# Shaping a nanobody against aminodeoxychorismate lyase

The binder covers a largely hydrophobic surface formed by the target's N-terminal helix, a second helix further along the chain, and neighbouring loops, with acidic side chains at its edges. The target is aminodeoxychorismate lyase from Clostridiales bacterium GWB2_37_7, possibly just one domain of it, and the binder is a 112-residue nanobody. Every structure and binding change here is a computational prediction, not an observation.

Target sequence: MTLDQVVILASIIEREAKWDKDRKTISAVFHNRLKKNMKLESCATVQYLLKDQKPDLTYEDLKVDSPYNTYMYAGLPIGPISSPGAKSIEAALYPDDVDYLFFFVSKDGSHIFSRTYEEHLNAQNKLK

Starting nanobody: EVQLVESGGGLVQAGGSLRLSCVASGIIDPDGFMAWYRQPPGNERDWVATILGDETRAADSVKGRFTVSRDNAKNTLYLQMNSLEPEDTATYYCWDLKHQIWGQGTLVTVSS

A model of the two together, with the target as the first chain:
């Protein structure tokens, strides 16, 4: 990864992680998606475009045509979306060695990770 | 044991320049990831600029005005700050990823 890519990824991790303990695992999800040429689908990148922090993004919000919108384009956004903290930079460089591809925040505020879309949907139905 | 010590802060008028230094005691990775952060009064620590190997990147708010560099022979990371503005007023911190350490900071005050 280039230095620009590290800073951009760290800026996304900074906005997605609620807890320090999850930064490296969230980073692993994004690294795995990048390796598979999957869209990152980070709500934080769309919230950056809208200049507010909606708790629930609408379908129209996700369709904003911008190089920052990770629901529209695969890969990293064109630039950083926040000021990345040192722990987020560390996580961007040294992700956990796991094969997760999905995560969400449960009702209790914890991050829940999954390997497949089906596991992700099942976990959301139980814990979201 | 590695320690980082920042210096070069002080009071400067808007439009002025300062050069901050961060000297490492002990061996640091000459190609390693190091960064400058700043903490404005009453605010959180913000990223300013990074260096990894020979590559550098600065935050958009300081791009074109601040330049990070290092002198591995002196174990020193530099931040050249030009065209200073009052909003650049902050305590500036050096950070080294490998050892996960911060310096104690150096205060920069930019007067209008």
């Amino acid at each position: 990864m280039t230095l620009d890519q590290v800073v951009i990824l760290a800026s996304i991790i900074e906005r997605e992680a609620k807890w320090d303990k999850d930064r490296k695992t969230i980073s692993a999800v994004f690294h795995n998606r990048l390796k598979k040429n999957m869209k990152l689908e980070s709500c934080a990148t769309v919230q950056y475009l809208l200049k507010d922090q909606k708790p629930d993004l609408t379908y129209e919000d996700l369709k904003v045509d911008s190089p920052y919108n990770t629901y529209m384009y695969a890969g990293l956004p064109i630039g950083p979306i926040s000021s990345p903290g040192a722990k987020s930079i560390e996580a961007a460089l040294y992700p956990d060695d796991v094969d997760y591809l999905f995560f969400f925040v449960s009702k209790d505020g914890s991050h829940i990770f999954s390997r497949t879309y089906e596991e992700h949907l099942n976990a959301q139905n139980k814990l979201k | 044991e590695v320690q980082l010590v920042e210096s070069g802060g002080g009071l400067v008028q808007a439009g002025g320049s300062l050069r901050l230094s961060c000297v490492a005691s002990g061996i640091i990775d000459p190609d390693g990831f190091m960064a400058w952060y700043r903490q404005p009064p009453g605010n959180e620590r913000d990223w300013v600029a990074t260096i990894l190997g020979d590559e550098t990147r600065a935050a958009d708010s300081v791009k074109g005005r601040f330049t990070v560099s290092r002198d591995n022979a002196k174990n020193t990371l530099y931040l050249q700050m030009n065209s200073l503005e009052p909003e650049d007023t902050a305590t500036y911190y050096c950070w080294d990823l490998k050892h996960q350490i911060w310096g104690q900071g150096t205060l920069v005050t930019v007067s209008s």

Numbering runs sequentially along each chain rather than following an antibody scheme. Binder framework residues Y37 and W47 initially hydrogen-bond around the target loop from S83 to A86, W102 rests on target A86, and all three CDR loops add contacts. Mutations are always in the binder, and each variant is built on the running best, beginning with the starting design.

## T to S at position 50, L to Q at 52, L to V at 97

Binder T50 rests on target L3, which L52 only grazes, while L97 in CDR3 lies against target E90, L93 and Y94. The variant is predicted to bind worse. It has no reliable bound structure, so its contacts are unknown. Each mutation trims or removes nonpolar surface, which may loosen the fit.

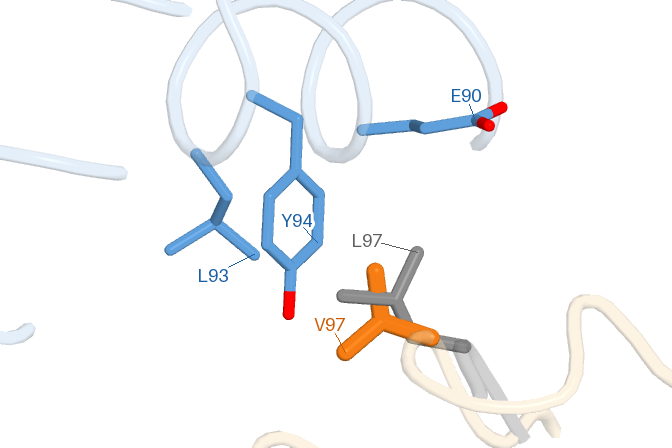
L to V at position 97 beside target E90, L93 and Y94, with the old side chain gray, the new one orange and the target blue. Throughout, dashed lines are the polar contacts of just the one model drawn; a bond that most other predictions lack is treated as absent in the text.

## F to W at position 33, L to N at 52

F33 in CDR1 spans target L3, I89 and L93, and binder L52 sits at the fringe of target L3. The model predicts impaired binding and settles on no clear arrangement. Tryptophan may crowd the hydrophobic patch, or asparagine may be too polar for it.

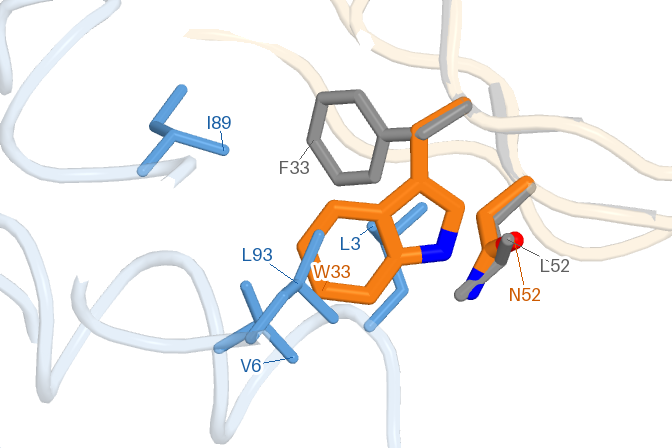
F to W at position 33 and L to N at 52 near target L3, I89 and L93, laid onto the earlier pose.

## L to E at position 52, E to L at 55

Both CDR2 residues meet target L3: L52 lightly, and E55 through packing and a hydrogen bond to its backbone. The variant is predicted to underperform the running best, and its placement is uncertain. A leucine side chain cannot make that hydrogen bond, and a charge at 52 probably suits the nonpolar surroundings poorly.

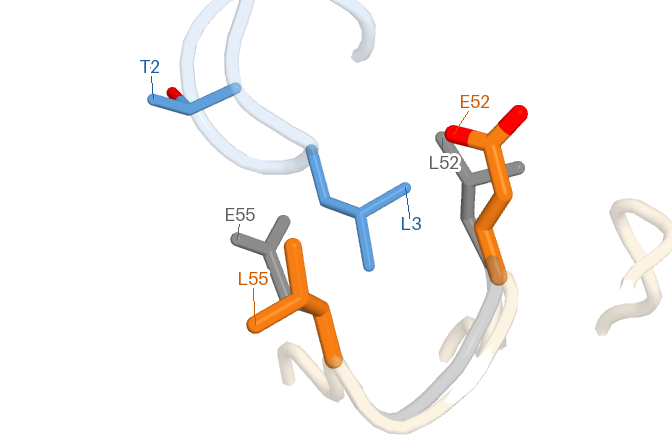
E to L at position 55 and L to E at 52 beside target T2 and L3.

## E to I at position 55, L to T at 97

Binder E55 holds the backbone of target L3, and L97 covers target E90, L93 and Y94. Should both be replaced, recognition is expected to deteriorate. No dependable complex emerges. Isoleucine offers no hydrogen-bond acceptor and threonine has less reach than leucine, so both ends of the interface may suffer.

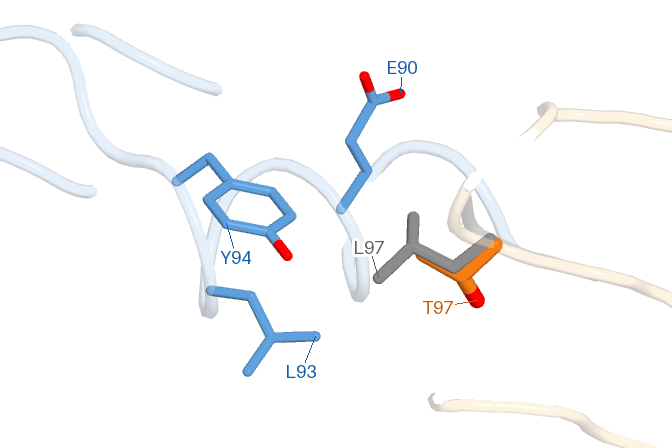
L to T at position 97 near target E90, L93 and Y94, laid onto the earlier pose.

## F to D at position 33, T to A at 50

Binder F33 and T50 both press on target L3, and F33 also reaches target I89 and L93. The modelled interface binds worse, with no well-defined geometry. Burying aspartate among hydrocarbon side chains would be costly, and alanine may leave a gap.

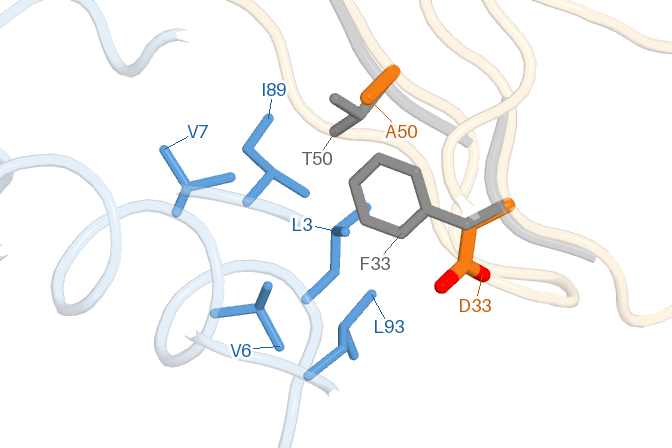
F to D at position 33 and T to A at 50 near target L3, I89 and L93, laid onto the earlier pose.

## E to I at position 55, R to Y at 57, W to L at 95

Binder E55 hydrogen-bonds to target L3. R57 lies along target L3, D4 and P80, forming a salt bridge with D4, and W95 covers target A86 and I89. The prediction is impaired binding, without a trustworthy docking position. Two polar interactions and a broad ring disappear together, so no single cause can be assigned.

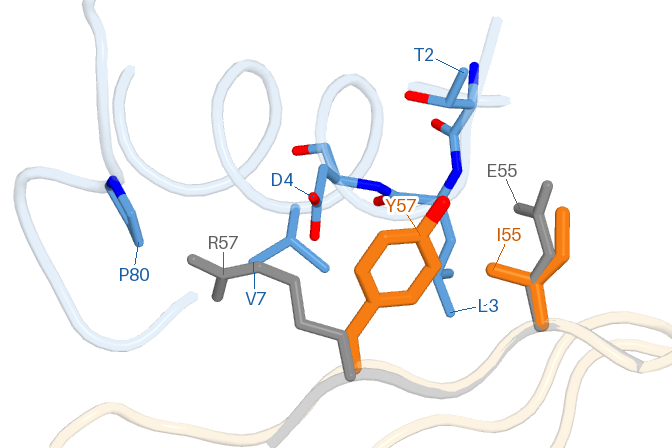
R to Y at position 57 and E to I at 55 near target L3, D4 and P80, laid onto the earlier pose.

## F to L at position 33, L to W at 52, T to S at 56

Binder F33 contacts target L3, I89 and L93, while L52 and T56 only brush target L3. This variant is predicted to outperform the running best by a wide margin, and it takes its place.

Binder L33 keeps target I89 and L93 but releases L3, and W52 now spreads across target L3, V6 and L93. Binder S56 remains marginal, and L97 loses target L93. Plausibly, the smaller residue at 33 makes room for a large ring that bridges both helices, although no mutation is tested alone.

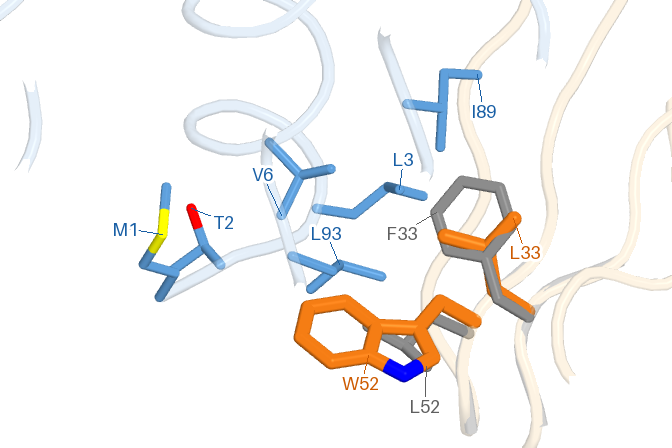
F to L at position 33 and L to W at 52 among target L3, V6, I89 and L93.

## T to F at position 50, R to L at 57, W to K at 95

Binder T50 touches target L3, R57 pairs with target D4 and contacts L3, V7 and P80, and W95 covers target A86 and I89. With these mutations, recognition is expected to deteriorate sharply. The binder cannot be placed reliably. Phenylalanine may overfill position 50, and lysine would bring charge onto a nonpolar surface.

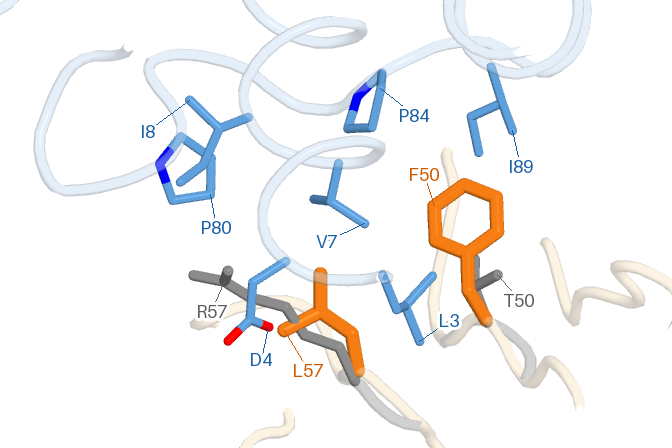
R to L at position 57 and T to F at 50 near target L3, D4 and V7, laid onto the earlier pose.

## L to A at position 33, R to L at 57

Binder L33 sits on target I89 and L93, and R57 makes the salt bridge to target D4. The variant is predicted to bind far worse, and its orientation is unresolved. Alanine could leave a cavity between the helices, though the mutation at 57 may also contribute.

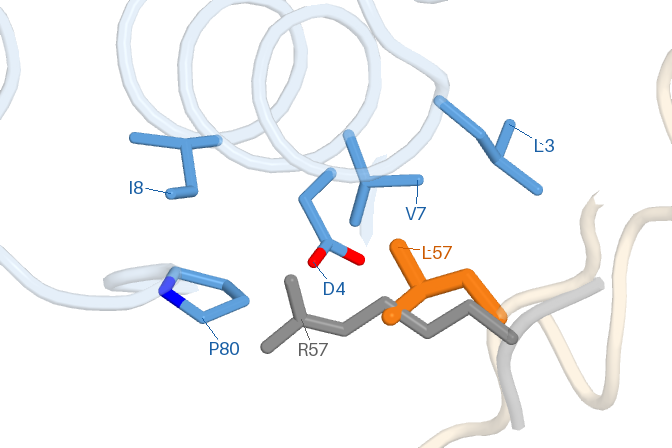
R to L at position 57 near target L3, D4, V7 and P80, laid onto the earlier pose.

## L to F at position 33, G to L at 53, R to A at 57

Binder L33 meets target I89 and L93, G53 has no stable contact, and R57 pairs with target D4. The model predicts severely impaired binding and gives no convincing complex. The restored phenylalanine may compete with binder W52 for space, but the three effects cannot be separated.

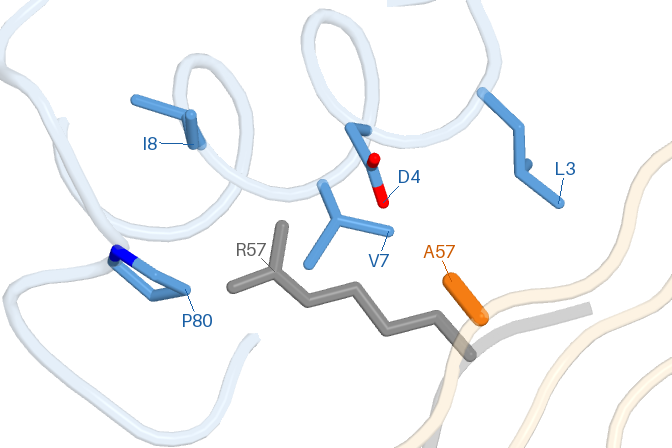
R to A at position 57 beside target L3, D4, V7 and P80.

## T to V at position 50, S to N at 56, W to H at 95

Binder T50 packs against target L3, S56 skims it, and W95 covers target A86 and I89. The variant is predicted to fall far short of the running best, with no settled binding mode. Valine keeps threonine's shape but lacks its hydroxyl, and histidine is smaller and more polar than tryptophan; either could matter.

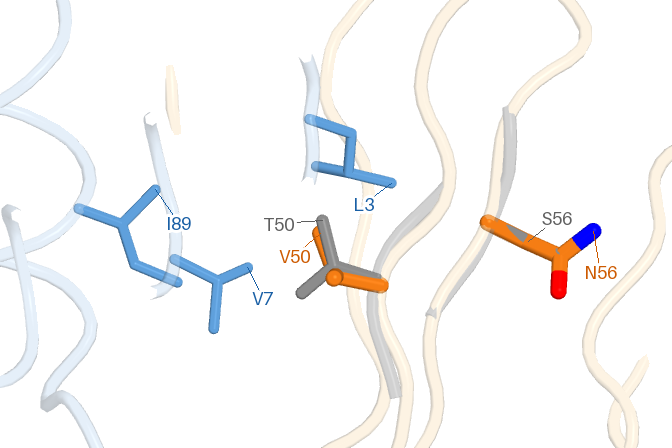
T to V at position 50 and S to N at 56 near target L3, V7 and I89, laid onto the earlier pose.

## G to K at position 53, Q to S at 100

Binder G53 makes no lasting contact, while Q100 hydrogen-bonds to target E90. Should both mutations be made, recognition is expected to improve, and this variant becomes the running best. Binder K53 makes no lasting contact either, and S100 only grazes target E90. The contacts do not explain the gain, but the hydrogen bond appears dispensable.

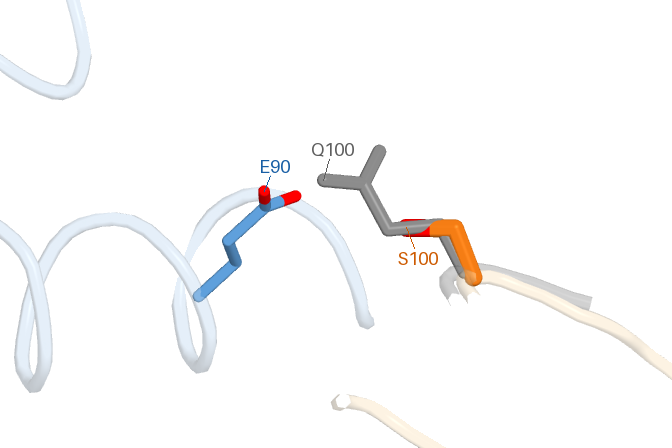
Q to S at position 100 beside target E90.

## L to F at position 33, S to T at 56, R to E at 57

Binder L33 now rests on target I89, S56 brushes target L3, and R57 pairs with target D4. The interface is predicted to bind worse.

Binder F33 regains target L3 and L93, and T56 stays marginal, but W52 loses target T2 and V6, and Y37 loses its packing against target A86. Binder E57 touches target L3 and puts a negative charge near D4. Repulsion is a likely cost, perhaps compounded by crowding at 33.

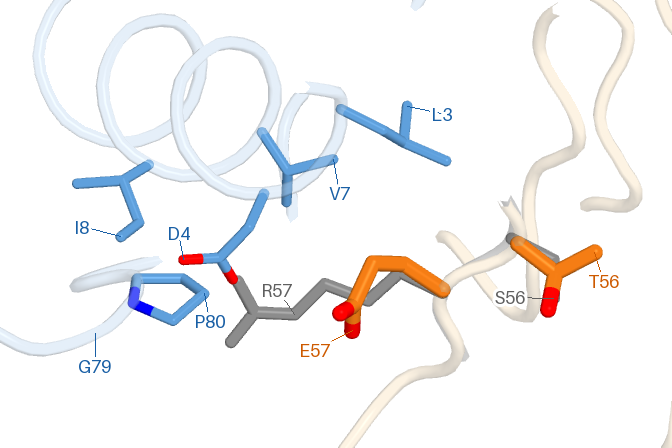
R to E at position 57 and S to T at 56 beside target L3, D4 and P80.

## W to F at position 52, E to I at 55, S to F at 56

Binder W52 reaches target M1, T2, L3, V6 and L93, E55 bonds to the backbone of target L3, and S56 skims that residue. The prediction is greatly impaired binding, with no credible pose. A smaller ring and a missing hydrogen bond could both weaken the hold on the target's N-terminus.

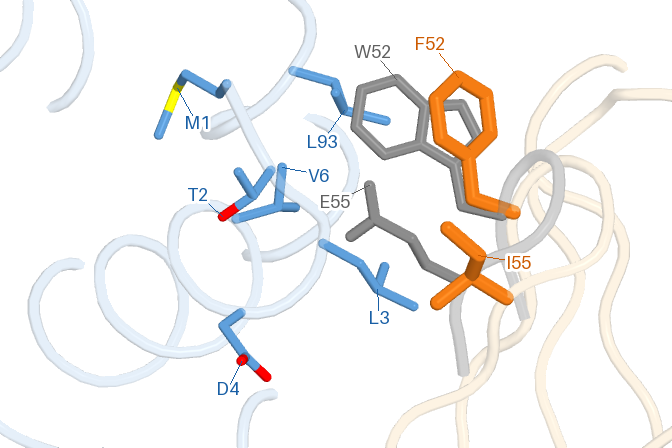
W to F at position 52 and E to I at 55 beside target T2, L3, V6 and L93.

## L to E at position 97, S to R at 100

Binder L97 lies against target E90 and Y94, and S100 is at the edge of E90. The variant is predicted to underperform the running best badly.

The binder adopts a different pose: E97 forms a salt bridge with target K21, while R100 contacts target I112 and A123 and hydrogen-bonds to the backbone of F113. In the original pose, E97 would face the like charge of target E90, which may explain the move. New contacts need not mean a better interface.

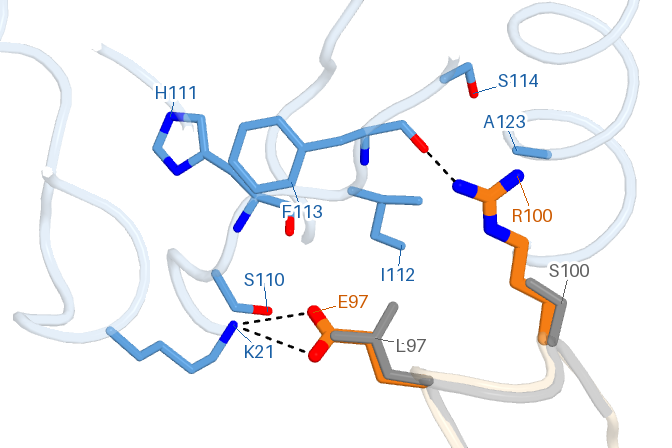
L to E at position 97 and S to R at 100 near target K21, I112, F113 and A123, with the old binder laid onto the new pose.

## W to Y at position 52, W to Y at 95, S to Y at 100

Binder W52 bridges the two target helices, W95 covers target A86 and I89, and S100 grazes target E90. With three tyrosines introduced, recognition is expected to deteriorate greatly. No firm placement results. Tyrosine's narrower ring and polar tip may replace tryptophan poorly, or it may be too bulky at 100.

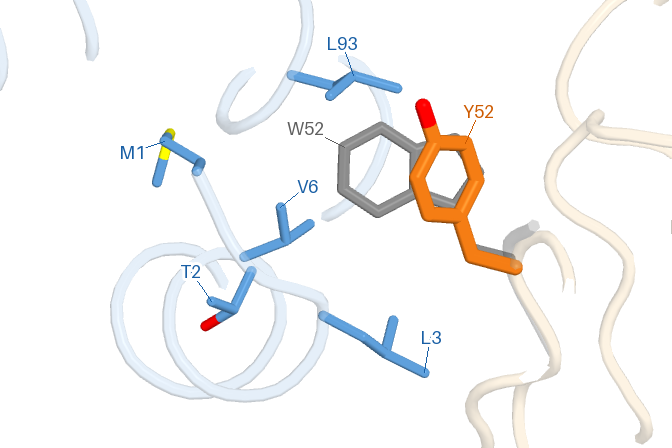
W to Y at position 52 near target L3, V6 and L93, laid onto the earlier pose.

## R to N at position 57, W to V at 95

Binder R57 contacts target L3, D4 and P80, and W95 covers target A86 and I89. The variant is predicted to bind far worse.

Binder N57 packs against target L3 and hydrogen-bonds to its backbone and to D4, but V95 hardly reaches target A86. Binder L97 shifts from target E90 to A86, L33 gains target L93, W47 gains target I89, and W52 loses target T2 and V6. Since position 57 stays engaged, the missing ring at 95 is the likelier cause.

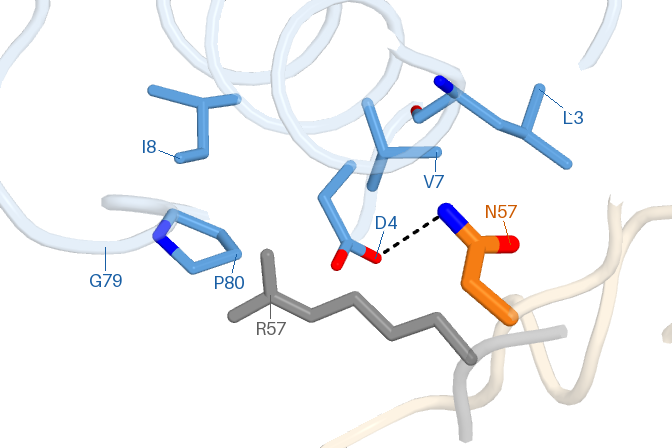
R to N at position 57 beside target L3, D4 and P80.

## R to A at position 57, K to Q at 98

Binder R57 has its salt bridge to target D4 and packs against L3 and P80, while K98 has no persistent contact. The model predicts improved binding, making this the running best.

Binder A57 touches only target L3, Q98 stays uninvolved, and W52 loses target T2 and V6. The contacts do not account for the gain, and neither mutation can claim it alone. The salt bridge seems unnecessary, which suggests that the earlier loss with A57 involved positions 33 or 53.

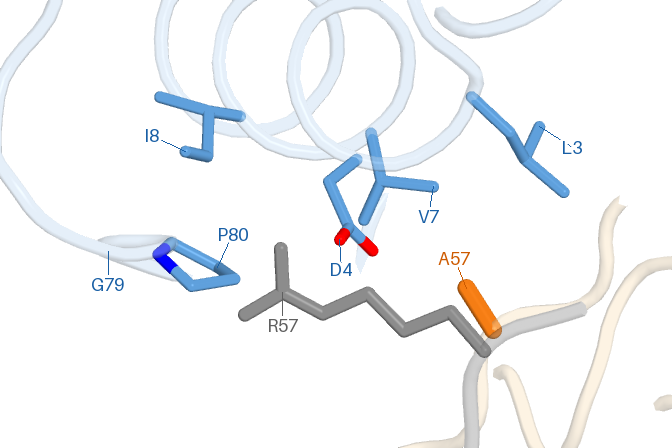
R to A at position 57 beside target L3, D4 and P80.

## What the target wants from a binder

This last variant is the overall best, predicted to bind far better than the start through a confidently modelled interface. It carries F to L at position 33, L to W at 52, G to K at 53, T to S at 56, R to A at 57, K to Q at 98 and Q to S at 100.

Final nanobody: EVQLVESGGGLVQAGGSLRLSCVASGIIDPDGLMAWYRQPPGNERDWVATIWKDESAAADSVKGRFTVSRDNAKNTLYLQMNSLEPEDTATYYCWDLQHSIWGQGTLVTVSS

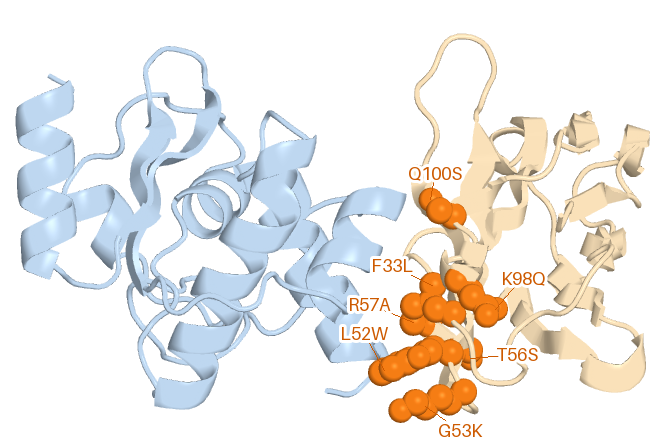
The final complex, with the target pale blue, the binder pale orange and side chains that differ from the start as orange spheres.

The predictions favor hydrophobic coverage of both target helices: binder W52 over target L3 and L93, a medium-sized L33 on target I89, W95 over target A86 and I89, and L97 against target E90 and Y94. They also favor keeping a compact threonine at 50 and a glutamate at 55 that can hydrogen-bond to the backbone of target L3. Every variant replacing T50, E55, W95 or L97 fares worse, though always with other mutations present. Framework Y37, W47 and W102 hold the target's S83 to A86 stretch in the final model but are never varied.

Small residues suffice at binder positions 56, 57 and 100, without the salt bridge to target D4 or the hydrogen bond to target E90. The predictions argue against acidic side chains facing those two residues, charges within the hydrophobic patch, and smaller substitutes for the tryptophans at 52 and 95.